Antibody variants against a bacterial ArsR family transcriptional regulator

The starting design is an antibody Fv modelled against a bacterial ArsR family transcriptional regulator, where it sits across an arginine-rich surface of helices, strands and loops.

Target sequence: MVNDVWAALADPTRRRVVELLGSGPSRPSELADRIGTSRPALSRHLKVLRGTGIVTVDLDDTDARGLTYRLAPDGLTALRAWLDQVQAHWTDQLAEFKRHAERS

Starting design: VH: EVQLVQSGAEVKKPGASVKVSCKASGYTFTEDAMHWVRQAPGQGLEWIGYIILEFRKITYARKFQGRVTMTADTSTSTVYMELSSLRSEDTAVYYCAREDHKANKYLDYWGQGTLVTVSS VL: DVQVTQSPSSLSASVGDRVTITCRSSQSVKDSDGNDGLSWYLHKPGKAPQLLIYEASNRASGVPDRFSGSGSGTDFTLTISSLQPEDFATYYCQQAVGKTFTFGQGTKVEIK

Here is the predicted structure of the unmutated complex.
């Protein structure tokens, strides 16, 4: 639901995590270092992002349970759809305003 | 809060099987690892294996391969450990323990233990 | 499999003594993230084990400052700076870096 995505991204740390994952998949230790947070604190943020479908996690069977996080393919789809809907409405109102101004 | 509640004590004869349950509450049980650890009288802690449902991953210690089976019931948030072909040296207290493997690699919450006695 | 060996297997000490327990792994316990996958537990009969130290040197929540862990790679130490009456127990190290977990054989600390 788009409200859950908004709530997840209200936190500045979670926004930074999403920005970093926009550059590619990352391991938790790398993310924690780049954000400057503890791994337990990062794990709580990642749990929220995963629970809302924004990120996914994979377990590396060949690397003794190594974890890799990435943006989910459709993780921001609801937010994008909401923005597109608002923008389409705005575009229609600008067109109506233009028609009105041209009549006067 | 996280809680792990295990089934009661069992008495078995050699050659039988035992199935111990561990009911989890207070967290999303499918996303974390559940381990089994035992302690025989006069012995140290011995790791048996773990299950992680999210990744469909089950791993057993080499000593127990072929004799142990771990299963889970997501509807009751319960993990089971079954040990077959019991011998007297399998007499022990069996613990389940949670690992939040996405955050840490240690066993942070433990069940109360289940005494399994194997005797004639 | 990674093997871990504790030393000593038992010791006797008085309240207030500094106690040192060692743990040696047959292979490095560093994971792919570069952290030492080595933990220490306290275990008393009739109770579940209790986590003391994780990732070699970090105290778990609620663990008194007298407990400390050190070491890296293959050689690790648990230190109790001033032994208290409630500290007599069996202590275990545990590695968690491979596909399996391994406990040391334990160190029984007896208070005289």
């Amino acid at each position: 639901m788009v409200n859950d995505v908004w709530a997840a991204l209200a936190d500045p740390t979670r926004r930074r995590v999403v920005e970093l994952l926009g550059s590619g998949p990352s391991r938790p230790s790398e993310l924690a270092d780049r954000i400057g947070t503890s791994r337990p604190a990062l794990s709580r943020h990642l749990k929220v992002l995963r629970g809302t479908g924004i990120v996914t996690v994979d377990l590396d069977d060949t690397d003794a349970r190594g974890l890799t996080y990435r943006l989910a393919p459709d993780g921001l789809t609801a937010l994008r759809a909401w923005l597109d809907q608002v923008q389409a409405h705005w575009t229609d109102q600008l067109a109506e305003f233009k028609r009105h101004a041209e009549r006067s | 809060e996280v809680q792990l509640v295990q089934s009661g004590a069992e008495v078995k004869k050699p050659g039988a099987s035992v199935k111990v349950s561990c009911k989890a509450s207070g967290y999303t049980f499918t996303e974390d690892a559940m381990h089994w650890v035992r302690q025989a009288p006069g012995q140290g802690l011995e790791w048996i294996g773990y299950i992680i449902l999210e990744f469909r991953k089950i791993t057993y210690a080499r000593k127990f391969q072929g004799r142990v089976t771990m299963t889970a019931d997501t509807s009751t948030s319960t993990v089971y450990m079954e040990l077959s072909s019991l011998r007297s040296e399998d007499t022990a207290v069996y613990y389940c323990a949670r690992e939040d493997h996405k955050a840490n690699k240690y066993l942070d919450y433990w069940g109360q233990g289940t005494l399994v006695t194997v005797s004639s | 499999d990674v093997q871990v060996t504790q030393s000593p297997s038992s010791l006797s000490a008085s309240v207030g003594d500094r106690v040192t327990i060692t743990c040696r792994s047959s292979q490095s316990v560093k994971d792919s993230d570069g952290n030492d996958g080595l933990s220490w537990y306290l275990h008393k009969p009739g109770k579940a084990p209790q986590l003391l130290i994780y990732e070699a040197s970090n105290r778990a929540s609620g663990v008194p400052d007298r407990f400390s862990g050190s070491g890296s790679g293959t050689d690790f130490t648990l230190t109790i700076s001033s032994l208290q009456p409630e500290d007599f127990a069996t202590y275990y190290c545990q590695q968690a870096v491979g596909k399996t977990f391994t406990f040391g054989q334990g160190t029984k600390v007896e208070i005289k």

Binder residues carry H: for the heavy chain or L: for the light chain, and target residues have no prefix. Numbering runs sequentially along each chain and follows no antibody scheme. Every structure and every effect on binding here is computed by a predictive model, and none is measured.

At the start, H:Glu31 and H:Glu54 form salt bridges with Arg50. H:Glu99 pairs with Arg65, which also rests against H:Tyr50 and L:Phe101, while L:Asp33 pairs with Arg27 and L:Glu55 with Arg39. H:Phe55 lies over Asp58, Leu59 and Leu67. Each trial is built on and compared with the best design so far, called the reference.

1. Q: What does L:Asp33→Leu do in CDR-L1? A: It comes out behind in the prediction and is dropped. The aspartate forms a salt bridge with Arg27 and a hydrogen bond with Ser29. Leucine has a similar branched shape but can make neither bond, which probably explains the result, although the variant cannot be placed reliably on the target.

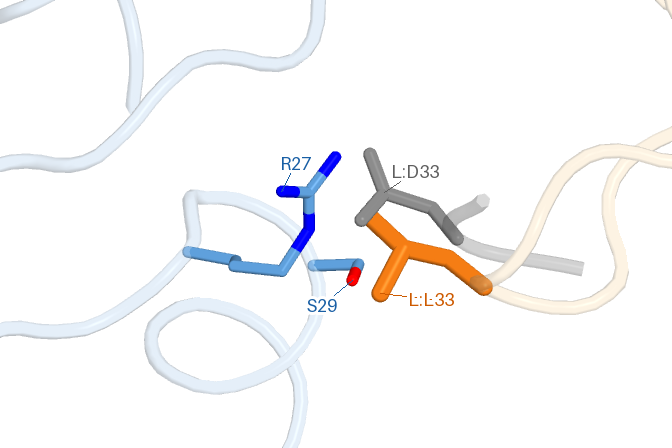
L:Asp33→Leu is laid onto the earlier pose, with the old side chain gray, the new one orange, and target Arg27 and Ser29 blue. Throughout, dashed lines are the polar contacts of just the one model drawn; only those that persist from model to model count as bonds in the text.

2. Q: How does the neighboring mutation L:Ser32→Asp fare? A: Predicted binding is far weaker, so the serine stays. Its hydroxyl hydrogen-bonds to both Arg27 and Asp63. The variant has no dependable pose, but a carboxylate here would plausibly repel Asp63 and could not donate a hydrogen bond to it.

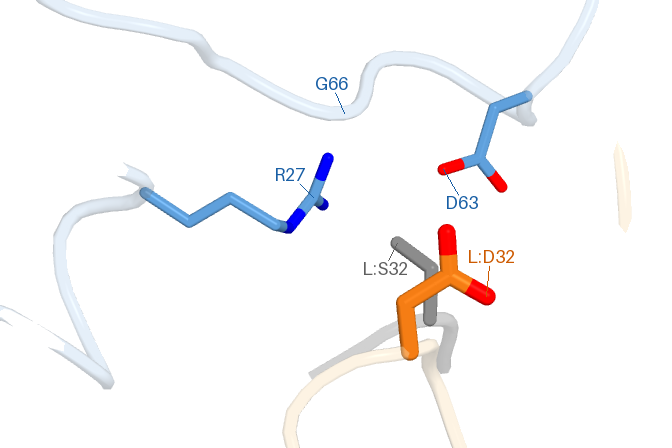
L:Ser32→Asp is overlaid on the earlier pose beside target Arg27, Asp63 and Gly66.

3. Q: What follows from combining H:Ala103→His with L:Ser32→Asn? A: The pair scores below the reference and is set aside. H:Ala103, in CDR-H3, only grazes Ser43, while L:Ser32 links Arg27 and Asp63. Both replacements are larger and might crowd their sites, but the variant's placement is uncertain and neither mutation can be singled out.

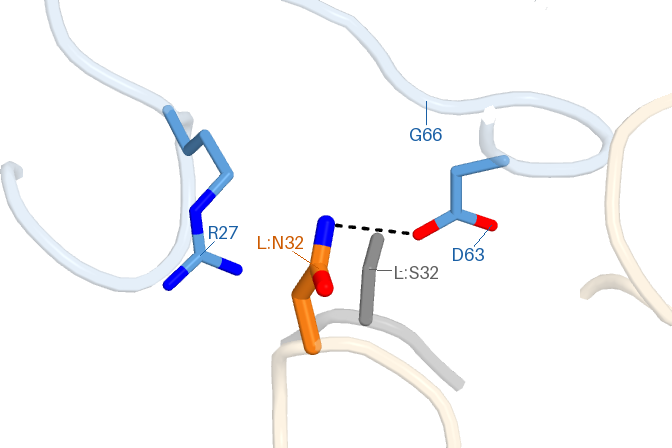
L:Ser32→Asn is shown with target Arg27, Asp63 and Gly66.

4. Q: How do H:His101→Trp and L:Val97→Glu perform together? A: They come out about level in the prediction, and the reference is unchanged. In CDR-H3, tryptophan keeps the histidine's contact with Leu67 and also reaches Leu59 and Arg65. In CDR-L3, glutamate merely brushes Ala64, as valine does. Elsewhere H:Lys57 gains a salt bridge with Asp61, but H:Glu31 loses its bridge with Arg50 and L:Ser32 its hydrogen bond to Asp63. The gains and losses may cancel.

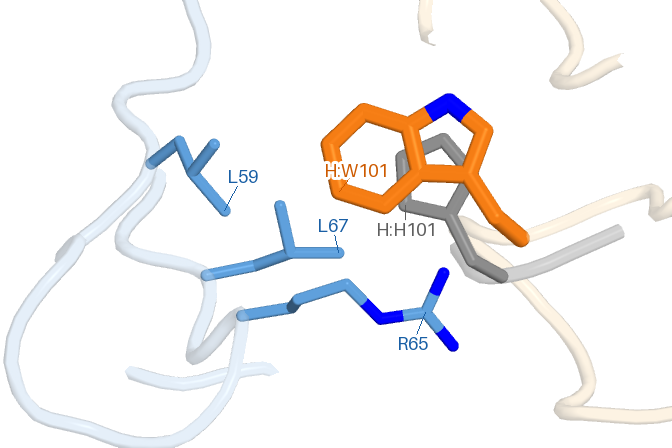
H:His101→Trp appears among target Leu59, Arg65 and Leu67.

5. Q: What is the effect of H:Glu31→Gln in CDR-H1? A: It is strongly disfavored by the calculation and is not kept. Glutamine preserves the glutamate's size but lacks the charge that pairs with Arg50, and no trustworthy pose emerges. Since trial 4 loses that bridge at no net cost, a broader attraction to this basic patch may matter as well.

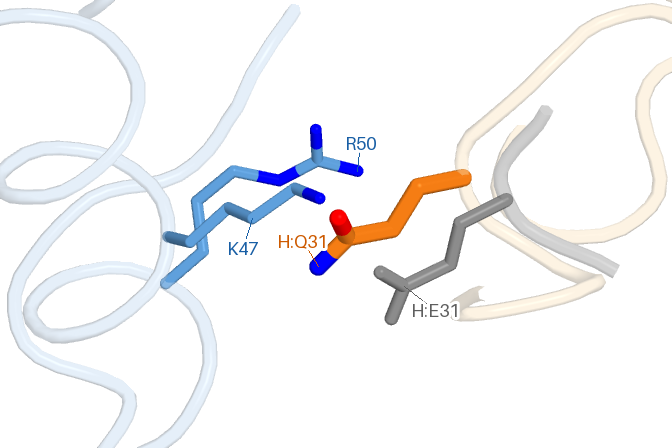
H:Glu31→Gln is drawn with target Lys47 and Arg50.

6. Q: Where does H:Ala103→Arg rank? A: The variant is expected to be a weaker binder, so the reference stands. Alanine makes only glancing contact with Ser43, and the arginine variant cannot be positioned with confidence. A long, positive side chain may be too bulky here, or be repelled by the target's own arginines.

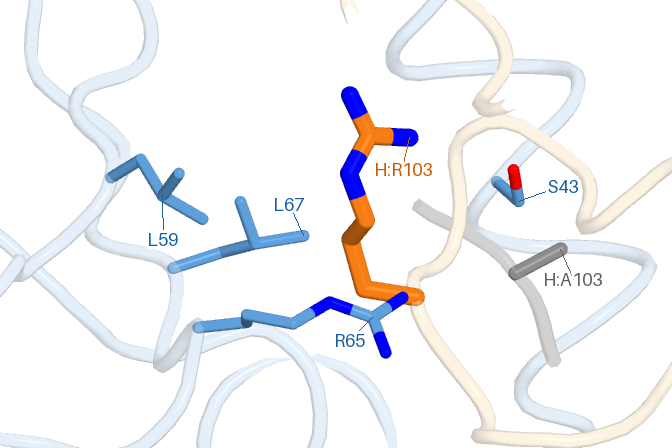
H:Ala103→Arg is laid onto the earlier pose with target Ser43, Leu59, Arg65 and Leu67.

7. Q: What does H:Ala103→Asp do at the same position? A: It comes out ahead in the prediction and becomes the reference. Where alanine hardly reaches the target, aspartate forms a salt bridge with Arg39 and rests against Leu67. H:His101 also gains contact with Pro28 and Tyr69, hydrogen-bonding to the latter, while L:Ser32 loses its bond to Arg27. Together with trial 6, this suggests that the site prefers negative charge.

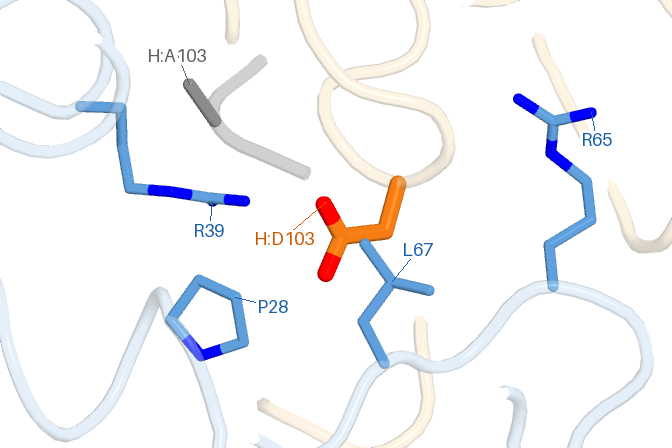
H:Ala103→Asp is shown near target Pro28, Arg39, Arg65 and Leu67, with the old binder laid onto the new pose.

8. Q: What happens when H:Phe55→Ser accompanies H:Asp103→Ser? A: The variant scores far below the reference and is discarded. Serine is too small to replace the CDR-H2 phenylalanine across Asp58, Leu59 and Leu67, and it lacks the charge with which H:Asp103 meets Arg39. Either loss could matter, but this trial cannot separate them and yields no reliable pose.

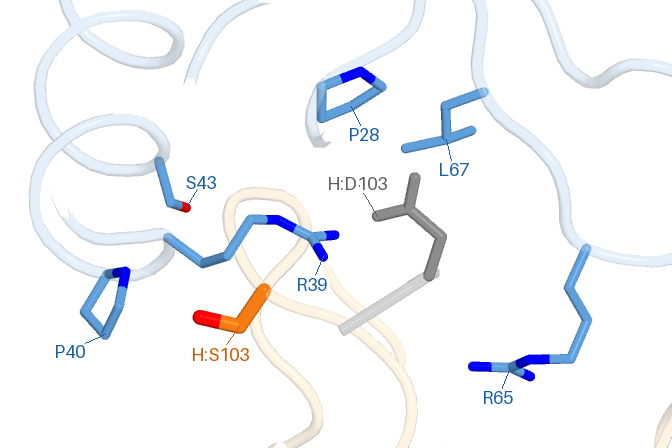
H:Asp103→Ser is overlaid on the earlier pose among target residues including Arg39, Ser43, Arg65 and Leu67.

9. Q: How does L:Asp33→Trp compare with the reference? A: Predicted binding is weaker, and the aspartate is retained. It lies against Arg27 and Ser29, still making its salt bridge and hydrogen bond. The tryptophan variant's contacts are uncertain, but with leucine also behind, this position appears to need polar pairing more than hydrophobic bulk.

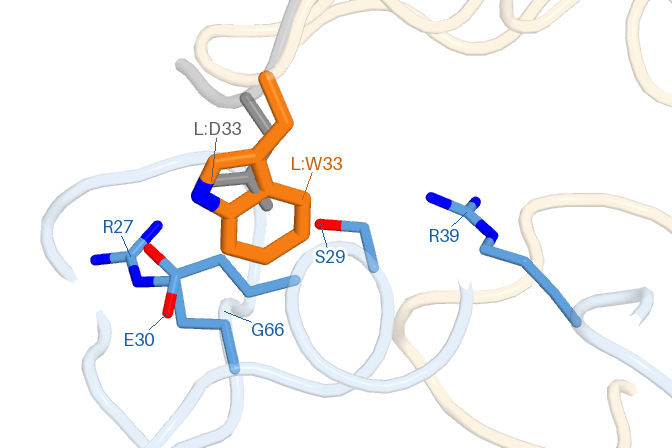
L:Asp33→Trp is seen with target Arg27, Ser29, Glu30, Arg39 and Gly66.

10. Q: What does H:Asp103→Ser do alone? A: It is disfavored by the calculation, so aspartate stays. The variant has no secure placement, but the likely cost is the salt bridge with Arg39 and perhaps the contact with Leu67. The decline is smaller than in trial 8, which implies that removing H:Phe55 adds a penalty of its own there.

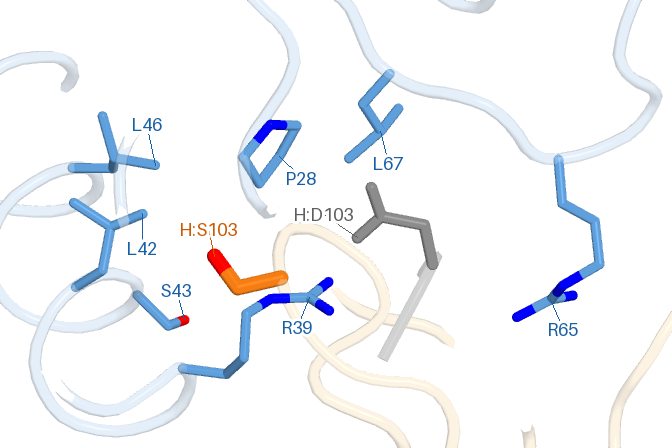
H:Asp103→Ser is laid onto the earlier pose near target residues including Pro28, Arg39, Leu42, Leu46 and Leu67.

11. Q: What comes of H:Glu99→Gln in CDR-H3? A: The variant is expected to be a much weaker binder and is dropped. Glutamate forms a salt bridge with Arg65, and with the neutral amide the model finds no convincing arrangement. Because the two side chains are nearly the same size, charge is the probable cause.

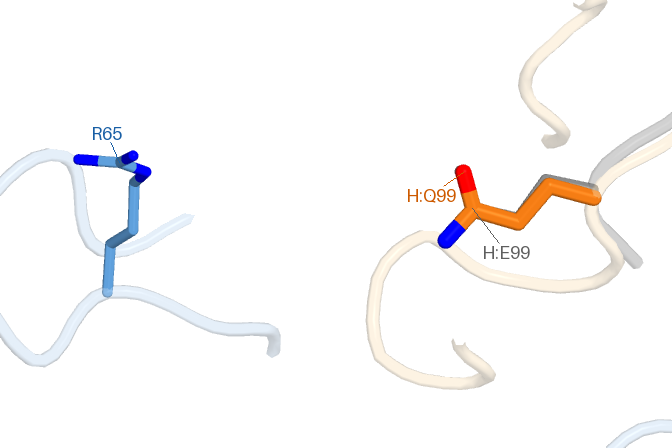
H:Glu99→Gln is shown beside target Arg65.

12. Q: How does H:Lys102→Ile fare in the same loop? A: Predicted binding is far stronger, and this variant is the new reference. Lysine holds a positive charge close to Arg50. Isoleucine removes it while keeping the backbone hydrogen bond to Arg65 and the contact with Leu67. Relief of repulsion, along with a nonpolar partner for the leucine, probably outweighs what is lost elsewhere: a hydrogen bond from H:Tyr50 to Arg65, and the contacts of H:Lys57 with Leu59 and H:His101 with Pro28.

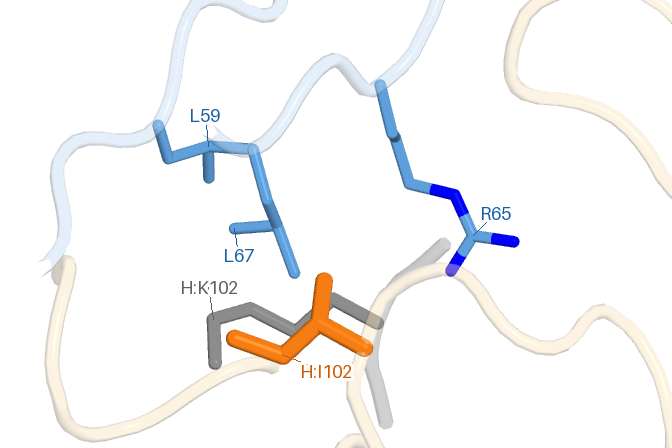
H:Lys102→Ile appears with target Leu59, Arg65 and Leu67.

13. Q: What is the result of H:Tyr50→Glu in CDR-H2? A: It comes out behind in the prediction, and tyrosine is kept. Glutamate still lies against Arg65 and even adds a salt bridge, but L:Lys99 and L:Phe101 lose touch with that arginine. L:Asp33 also ends up near the like-charged Glu30, while L:Glu55 gains contact with Arg39. Already paired with H:Glu99, Arg65 may benefit more from aromatic neighbors than from another acid.

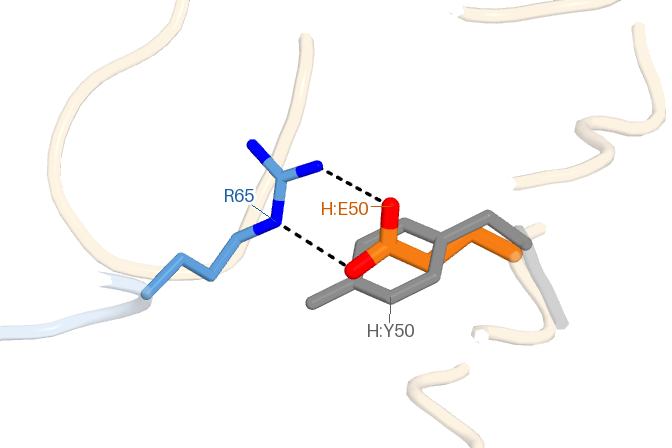
H:Tyr50→Glu is drawn next to target Arg65.

14. Q: Where does the framework mutation L:Tyr54→Ile rank? A: It scores below the reference and is not carried forward. Both side chains rest on Pro40, so the direct contacts do not explain the difference. A flat aromatic ring may fit against proline better, and L:Asp33 again lies near Glu30, which could add repulsion.

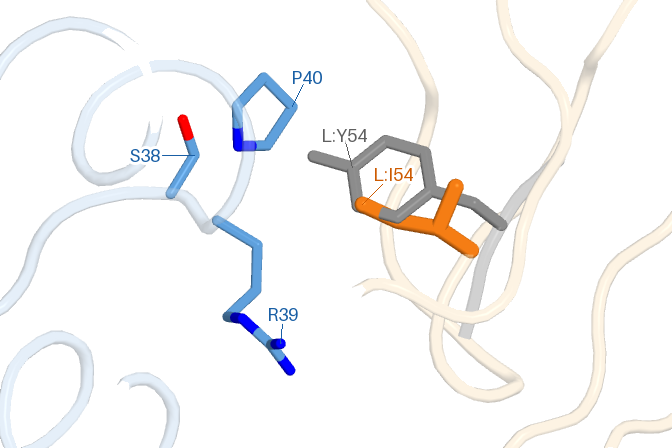
L:Tyr54→Ile is shown with target Ser38, Arg39 and Pro40.

15. Q: What do H:Glu31→Asp and H:Glu54→Tyr do together? A: The pair is favored by the calculation, and both mutations enter the reference. Beforehand, H:Glu31 only leans on Arg50, while H:Glu54 supplies the salt bridge. Afterward, H:Asp31 makes that bridge, adds a backbone hydrogen bond to Arg50 and touches Lys47, while H:Tyr54 lies against Arg50 and Val57. H:His101 gains contact with Lys47, and L:Lys99 loses contact with Arg65. Giving Arg50 both an acid and an aromatic ring may be the advantage, but neither mutation is tested alone.

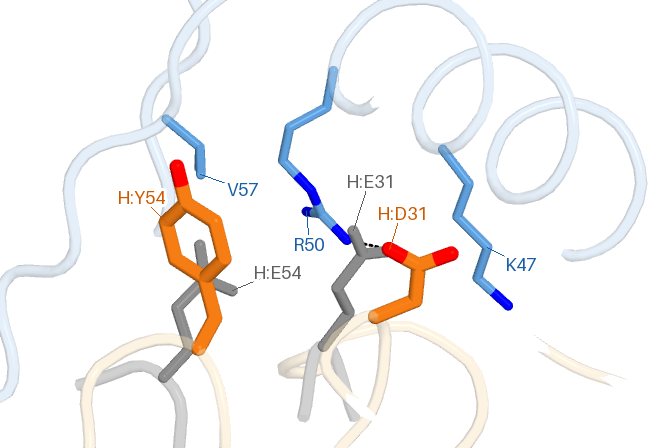
H:Glu31→Asp and H:Glu54→Tyr are seen with target Lys47, Arg50 and Val57.

The best design overall comes from trial 15. It carries H:Glu31→Asp, H:Glu54→Tyr, H:Lys102→Ile and H:Ala103→Asp with an unchanged light chain. Its interface is modelled with confidence, and its predicted binding is far stronger than that of the start.

Final design: VH: EVQLVQSGAEVKKPGASVKVSCKASGYTFTDDAMHWVRQAPGQGLEWIGYIILYFRKITYARKFQGRVTMTADTSTSTVYMELSSLRSEDTAVYYCAREDHIDNKYLDYWGQGTLVTVSS VL: DVQVTQSPSSLSASVGDRVTITCRSSQSVKDSDGNDGLSWYLHKPGKAPQLLIYEASNRASGVPDRFSGSGSGTDFTLTISSLQPEDFATYYCQQAVGKTFTFGQGTKVEIK

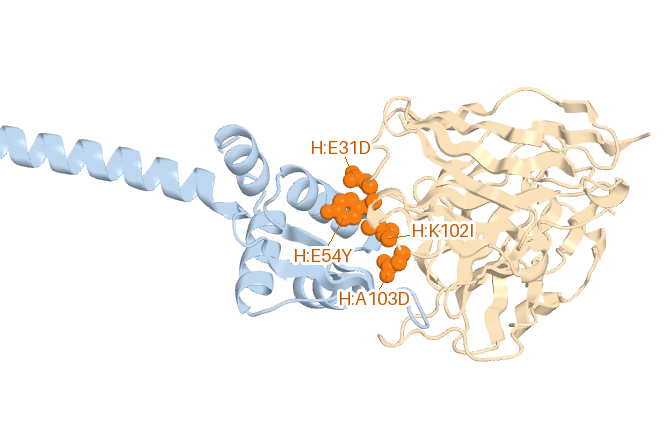
The whole final complex is shown with the target pale blue, the binder pale orange, and the side chains that differ from the start as orange spheres.

Against this target, the predictions favor acids that meet the arginines: H:Asp31 at Arg50, H:Glu99 at Arg65 and L:Asp33 at Arg27. They also favor H:Asp103, although in the final model it rests against Arg65 and Leu67 without its earlier bridge, and Arg39 is held by L:Glu55 and H:Asn104. H:Asp32 and H:Asp100 pair with Lys47, and H:Lys57 and L:Lys99 with Asp61, but no trial tests those positions.

Around the charges, the predictions favor aromatic and nonpolar side chains: H:Phe55 on the strand from Val57 to Leu59, H:Ile102 on Leu67, H:Tyr50 on Arg65, L:Tyr54 on Pro40 and, in company with H:Asp31, H:Tyr54 on Arg50. They disfavor positive charge at H:102 or H:103, an acid in place of the small, polar L:Ser32 beside Asp63, and neutral replacements for the acids at H:31, H:99, H:103 and L:33. They also disfavor giving up the aromatic ring at H:50, even for an extra salt bridge.